The target was a thioesterase family protein from Verrucomicrobiota. Its binding site comprised the edge of a β-sheet, a neighbouring helix and the surrounding loops.

Target sequence: MIESTCEIRVRYAETDKMGFVYHSNYFIWFEAARVQMLDELGLPYTEIEANGLMLPLIECSAKFSRPARFDDRVKIHLSIPEKPRLRLKVHYKVTCKEVHLAEGFTQHVFVDLEGRPAKPPASFMALVNKLF

Starting minibinder, 94 residues: MEVRAKVEPRDPDDLNDATLHVTARLGGREKSASLPLKNQVPDPDLIIRGAIAVAALLVAPDSAGTAPAREELERLIRDHPANADFYRELLRSS

Modelled complex:
């Protein structure tokens, strides 16, 4: 299982007039958590692109339970509980001071530069095989 | 509130010809919209984020509940005007 925690301090630009974080902004946080996780694994997105591959989003979901607000210290708990194969499914839980705010997932597929499904990079699969 | 967006290609070997499906659920309310992804702007993740804002608008129970989601969509359109027609059309496709 892969796990990573990303911390975000909520900025005013991320909130509506009532001070609540826009729903779509949670997916920006999910992206930040993914980027951080890949950096921690030593497989930055730029390496995937250097191998002629892209990793587009094909599905996402979120359930919003409590709002995040300006200046909250938010934690994004990222996990990949199932071994990636043809697709990469990533789960997220969002907390502030241990209170659950939201949860969701994103799903991605490796494609070549023409948008056709492709095998993940060998370096990615070698790391995945060690971790699962 | 729960939202979901999914890209469904017509040909599984070609993600460039697909349909975007959006569903939102709030309490006992559920609303959906869908729109072809042809001639899309270069940021598919941004397209999906706007679809989430549209989904929140579709499922809101009253005008006070729509105000934050409407504000979010207006901001996305202002900041990314190339996507505006797509977001408006997705809203109309509900």
């Amino acid at each position: 299982m892969i796990e990573s925690t990303c911390e975000i301090r909520v900025r005013y630009a991320e909130t509506d007039k009532m001070g609540f974080v826009y729903h779509s902004n949670y997916f920006i946080w999910f992206e930040a958590a993914r980027v951080q996780m890949l950096d921690e694994l030593g497989l930055p997105y730029t390496e995937i692109e250097a191998n002629g591959l892209m990793l587009p989003l094909i599905e996402c979901s979120a359930k919003f339970s409590r709002p995040a607000r300006f200046d909250d210290r938010v934690k994004i708990h990222l996990s990949i509980p199932e071994k990636p194969r043809l697709r990469l499914k990533v789960h997220y839980k969002v907390t502030c001071k241990e209170v659950h705010l939201a949860e969701g997932f994103t799903q991605h597929v490796f494609v070549d530069l023409e948008g056709r499904p492709a095998k993940p990079p060998a370096s990615f699969m070698a790391l995945v095989n060690k971790l699962f | 509130m729960e939202v979901r967006a999914k890209v469904e290609p017509r040909d599984p070997d070609d993600l460039n010809d697909a349909t975007l499906h959006v569903t939102a659920r709030l309490g006992g309310r559920e609303k959906s919209a869908s729109l072809p992804l042809k001639n899309q702007v270069p940021d598919p993740d941004l397209i999906i984020r706007g679809a989430i804002a549209v989904a929140a608008l579709l499922v809101a129970p009253d005008s006070a509940g729509t105000a934050p989601a409407r504000e979010e969509l207006e901001r996305l359109i202002r900041d990314h005007p190339a996507n505006a027609d797509f977001y408006r059309e997705l809203l109309r496709s509900s």

In the starting design, the binder's first strand paired with target I58 to F64 through backbone hydrogen bonds. Its first helix lay against target S24, F27, I28 and L57, and its second helix met target Y22. All structures and outcomes described here were computational predictions, not measurements. Each step was made on, and compared with, the best design so far, termed the parent sequence.

## Step 1: M1V

With M1V, predicted binding to the target dropped. At the start of the binder's first strand, methionine had rested against target H23 and F64. Valine kept the backbone hydrogen bond to F64 but lost the packing, probably because it was too short.

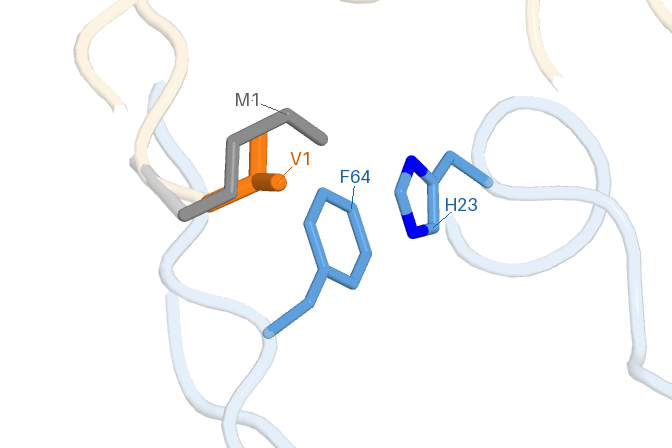
M1V, with the old side chain in gray, the new one in orange, and target H23 and F64 in blue. In every panel, a dashed line is a polar contact in that particular model; the discussion ignores those that don't recur across predictions.

## Step 2: I48M

The I48M edit appeared to hurt modelled binding. Isoleucine in the first helix had contacted target L57, and methionine reached C60 as well. The added contact did not explain the decline, although ordering a more flexible side chain may have carried a cost.

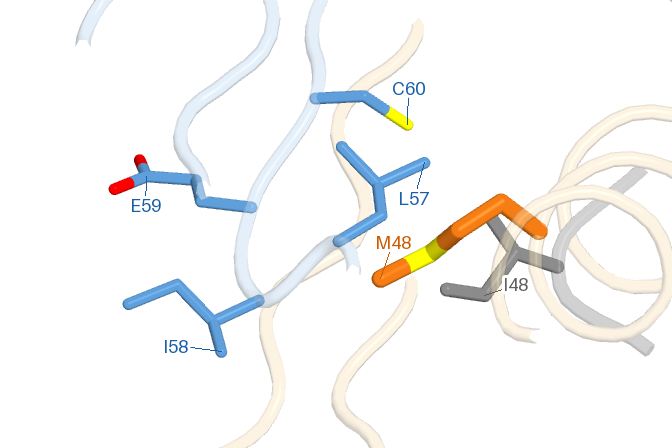
I48M beside target L57, I58, E59 and C60.

## Step 3: P68N

Predicted affinity after P68N was essentially unchanged. Proline in the second helix had only grazed target D16 and Y22, whereas asparagine lay against D16 and hydrogen-bonded to it. Such a bond may merely replace one made with water. The edit was not kept.

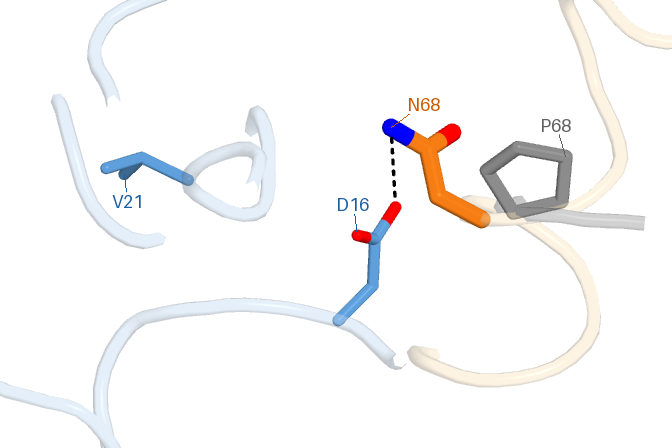
P68N near target D16 and V21.

## Step 4: V3I, R75Y and L76A

Together, V3I, R75Y and L76A counted as a loss for predicted binding. In the first strand, isoleucine preserved the backbone bonds to target S61 and A62 and added packing against F64. In the second helix, tyrosine stayed against target Y22 but lacked arginine's hydrogen bond to the A13 backbone. Binder position 76 had no stable target contact either way. The missing bond or poorer internal packing could have contributed, but neither was isolated.

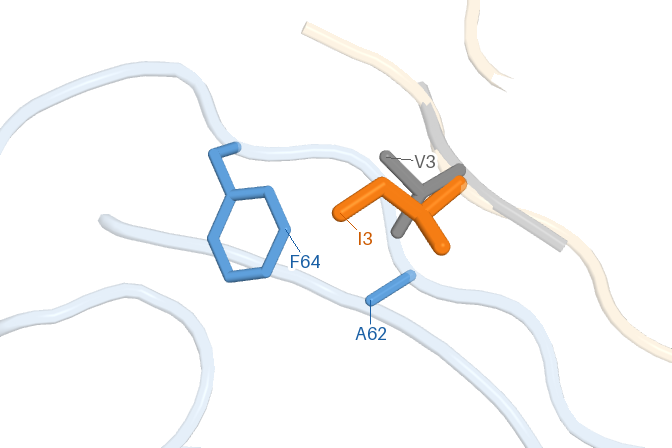
V3I with target A62 and F64.

## Step 5: E2A, R4K and E72L

When E2A, R4K and E72L were tried, computed binding fell. In the first strand, alanine gave up most of the contact with target K63, while lysine preserved the salt bridge to E59. In the second helix, leucine lost glutamate's packing against target Y22 and its hydrogen bond to S24. These losses plausibly outweighed a new contact between binder V3 and target F27.

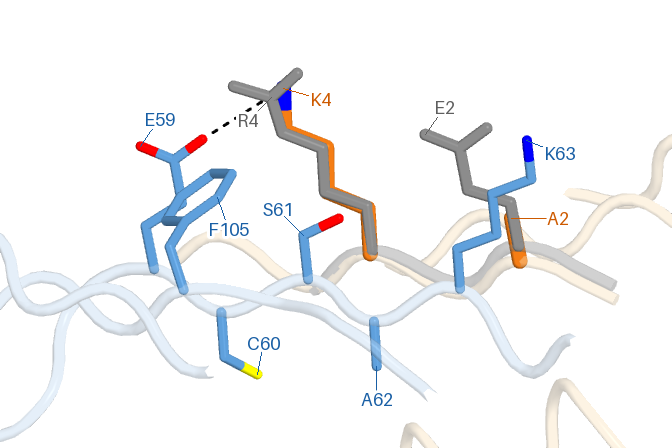
R4K and E2A along target E59 to K63, with F105.

## Step 6: R75L

R75L alone seemed to weaken predicted binding. Arginine had hydrogen-bonded to the backbone of target A13 and leaned on Y22, whereas leucine made no lasting contact. Leucine here and tyrosine in step 4 both lacked that bond, suggesting that a long side chain with a hydrogen-bonding tip suited this position.

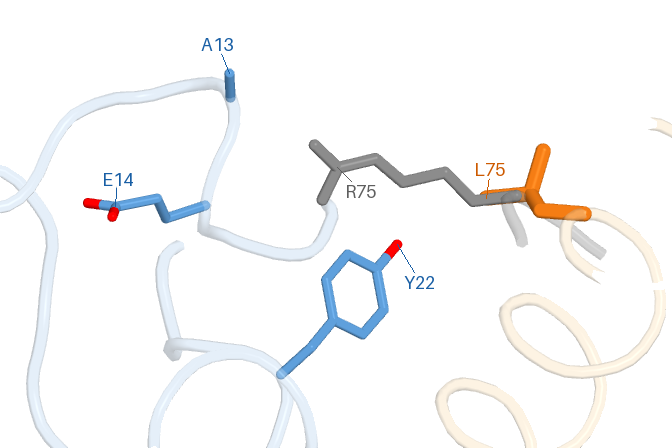
R75L with target A13, E14 and Y22.

## Step 7: P44F, I48L and I52V

Modelled affinity after P44F, I48L and I52V improved, and this variant became the parent sequence. All three edits lay in the first helix. Phenylalanine reached target P56, where proline had made no stable contact. Leucine extended the packing from target L57 to I58, E59 and C60, and valine remained against F27. In addition, binder V41 met target G115, and binder D45 settled against target L57 and hydrogen-bonded to its backbone. The helix apparently fitted the largely nonpolar surface more closely, although no single edit could be credited.

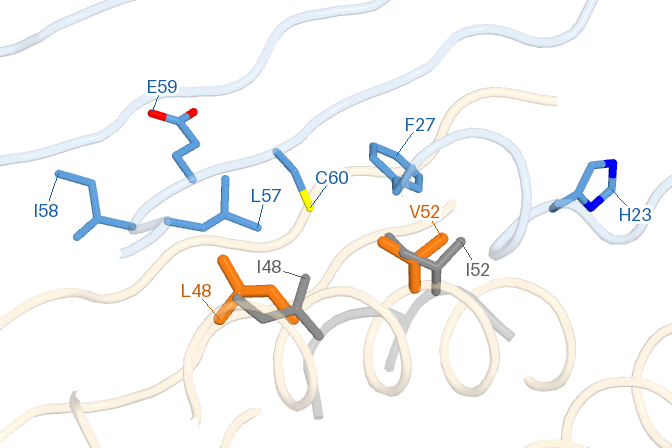
I48L and I52V with target H23, F27 and L57 to C60.

## Step 8: R4K, N16Y and E71F

The combination of R4K, N16Y and E71F was a major setback for predicted binding. Glutamate in the second helix had contacted target D16, K17 and Y22, hydrogen-bonding to Y22 and the K17 backbone. Phenylalanine, unable to make those bonds, only brushed Y22. Tyrosine in the binder loop exchanged a hydrogen bond to the target E114 backbone for packing against E114 and G115. Unlike in step 5, lysine did not keep the salt bridge to target E59. Binder V41 and D45 also lost contacts, so the damage may have had several sources.

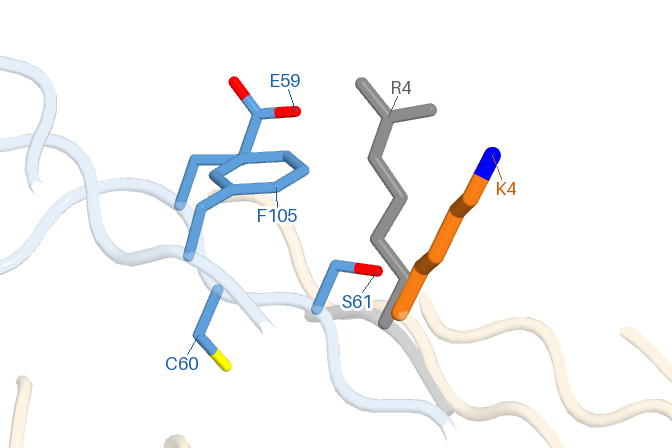
R4K beside target E59, C60, S61 and F105.

## Step 9: A5F

On introducing A5F, modelled binding dropped sharply. This first-strand residue kept its backbone bond to target C60, and the new ring packed against F27 and C60. However, binder D45 separated from target L57 and came near the like-charged E31, while binder V41 lost target G115. The bulky ring may have pushed the first helix out of position.

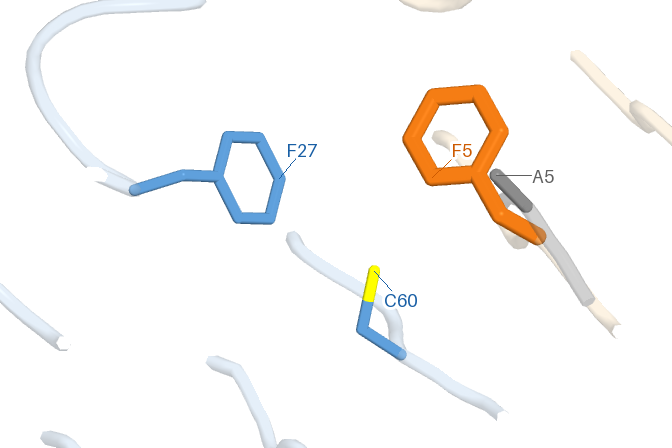
A5F with target F27 and C60.

## Step 10: L15M

The L15M edit appeared to do little to predicted binding and was not retained. In the parent sequence, this loop leucine only skimmed target I58, V109, V111 and G115. Methionine packed against I58 and formed a backbone hydrogen bond with G115. The contacts did not explain why no benefit followed.

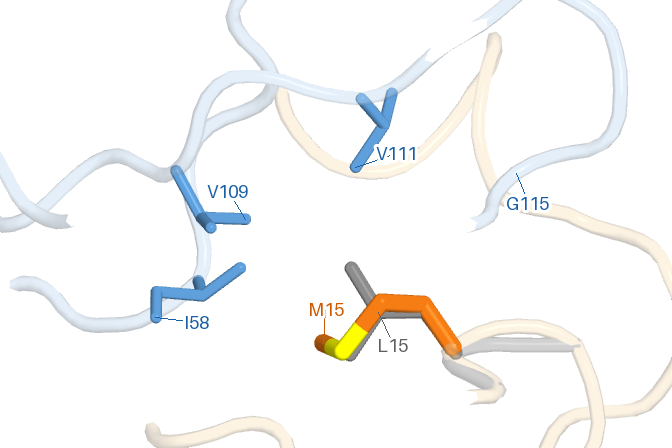
L15M among target I58, V109, V111 and G115.

## Step 11: D14S, N16R and D45E

Computed affinity after D14S, N16R and D45E was reduced. Binder loop position 14 remained marginal to the interface, and arginine lost asparagine's hydrogen bond to the target E114 backbone. In the first helix, glutamate retained aspartate's salt bridge to target R34, but lost the bond to the L57 backbone and approached E31. Charge repulsion and the missing hydrogen bonds were both plausible causes.

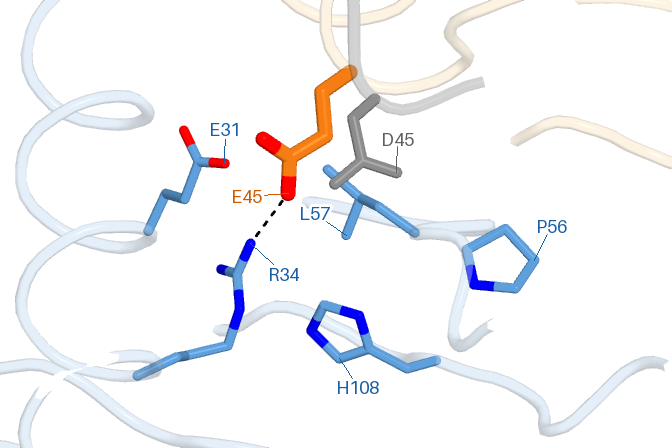
D45E with target E31, R34, P56, L57 and H108.

## Step 12: N83F

N83F counted as a gain for predicted binding and was carried into the parent sequence. Neither residue at this third-helix position made stable contact with the target. Elsewhere, binder V52 gained packing against target S24, and binder D45 lost its salt bridge to target R34. These shifts did not clearly account for the gain, which may have arisen indirectly from packing within the binder.

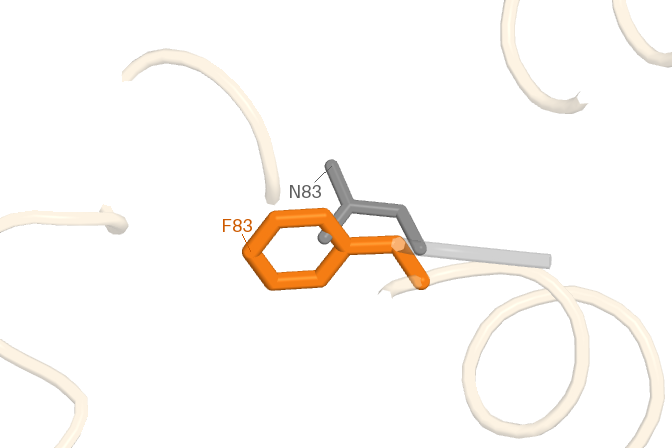
N83F, with no target residue close enough to be drawn.

## Step 13: M1N, A5V and D45W

With M1N, A5V and D45W, computed binding fell steeply. In the first strand, asparagine held on to target F64 but lost H23, and valine added packing against C60. Tryptophan replaced aspartate's bond to the target L57 backbone with packing against I28 and E31 and a hydrogen bond to E31. Binder F44 and L48 both lost target I58, and binder R49 lost target F27, suggesting that added bulk had displaced the first helix. The individual effects could not be separated.

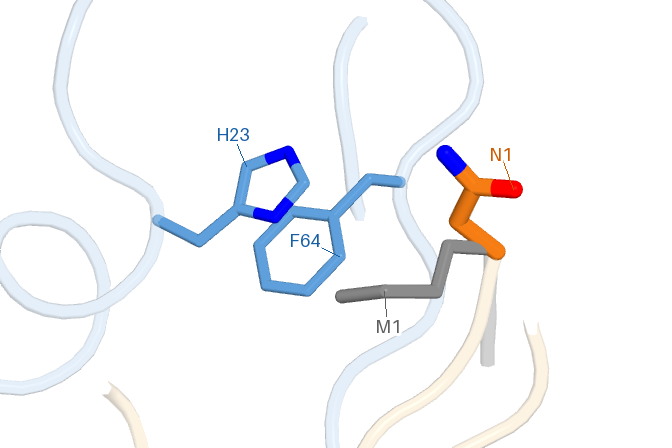
M1N beside target H23 and F64.

## Step 14: D43H

The D43H edit seemed to impair modelled binding. Neither side chain at this first-helix position engaged the target consistently. Binder V3 and F44 gained contacts, but binder V52 lost target H23 and S24, and binder E71 lost target D16. The effect was presumably indirect, perhaps because aspartate often stabilizes the beginning of a helix.

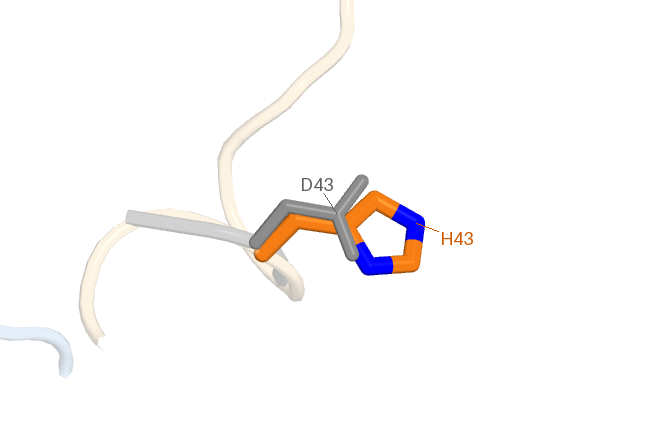
D43H, with no target residue near enough to appear.

## Step 15: A5N, D13W and V52N

Predicted affinity after A5N, D13W and V52N was greatly reduced. Binder N5 kept the strand pairing and added packing against target C60, while the loop tryptophan made firmer contact with target P117. Binder N52 retained target F27 but lost H23 and S24, and binder E71 lost target D16. Placing polar amides against the nonpolar F27 and C60 of the target may have been costly, although neither asparagine was tested alone.

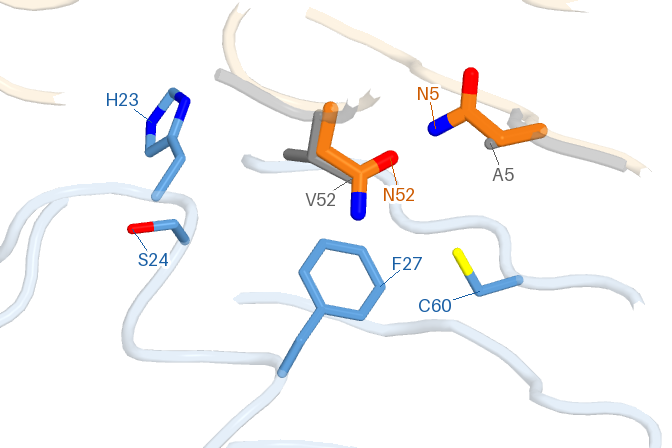
V52N and A5N with target H23, S24, F27 and C60.

## Step 16: E71D

E71D amounted to a loss for predicted binding. Aspartate kept the charge but made only glancing contact with target K17, giving up the hydrogen bonds to Y22 and the K17 backbone along with the surrounding packing. Binder V52 and E72 lost contacts too, while binder V3 gained some. Taken with step 8, this suggested that the position needed both the reach and the polar tip of glutamate.

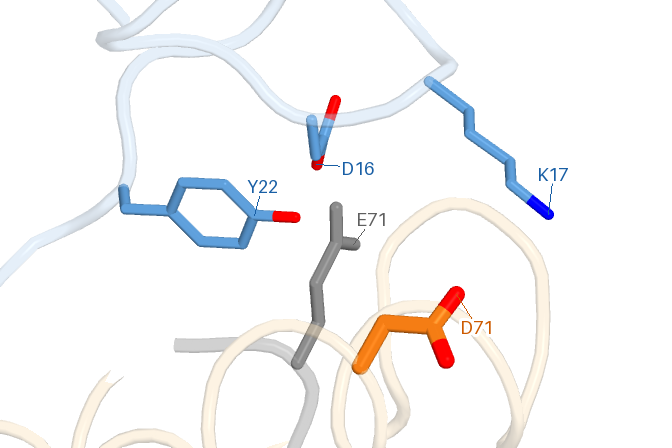
E71D beside target D16, K17 and Y22.

## Resulting design and target preferences

The best design overall carried P44F, I48L and I52V from step 7 and N83F from step 12. It was predicted to bind better than the starting design, and its interface was modelled with confidence.

Final sequence: MEVRAKVEPRDPDDLNDATLHVTARLGGREKSASLPLKNQVPDFDLILRGAVAVAALLVAPDSAGTAPAREELERLIRDHPAFADFYRELLRSS

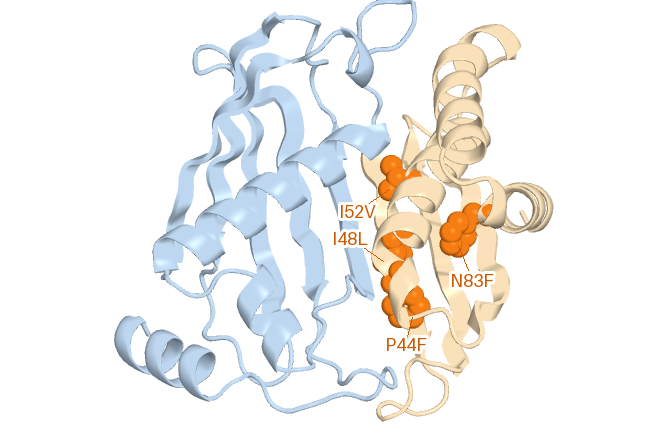
The whole final complex, with the target in pale blue, the binder in pale orange and side chains that differ from the start as orange spheres.

The predictions favored a binder strand whose residues 1, 3, 5 and 7 paired with the backbone of target F64, A62, C60 and I58. Along that strand, they preferred a long, nonpolar methionine at position 1 and a small alanine at position 5, with binder R4 supplying a salt bridge to target E59.

In the first helix, they favored the hydrophobic set of F44, L48 and V52, which together covered target P56 to I58, H23, S24 and F27. The short binder D45 bonded to the target L57 backbone. Away from the interface, binder D43 and F83 were preferred to the alternatives tried.

Around target K17, Y22 and S24, the predictions favored the long polar side chains of binder E71, E72 and R75, while binder N16 held the target E114 backbone. They disfavored shortening these second-helix residues or making them hydrophobic, and adding bulk at binder position 5. Enlarging binder residue 45 near target E31 and making binder residue 52 polar also appeared unfavorable, though only in combined edits. New contacts generally brought no predicted benefit when they came at the expense of the first helix's fit or of established hydrogen bonds.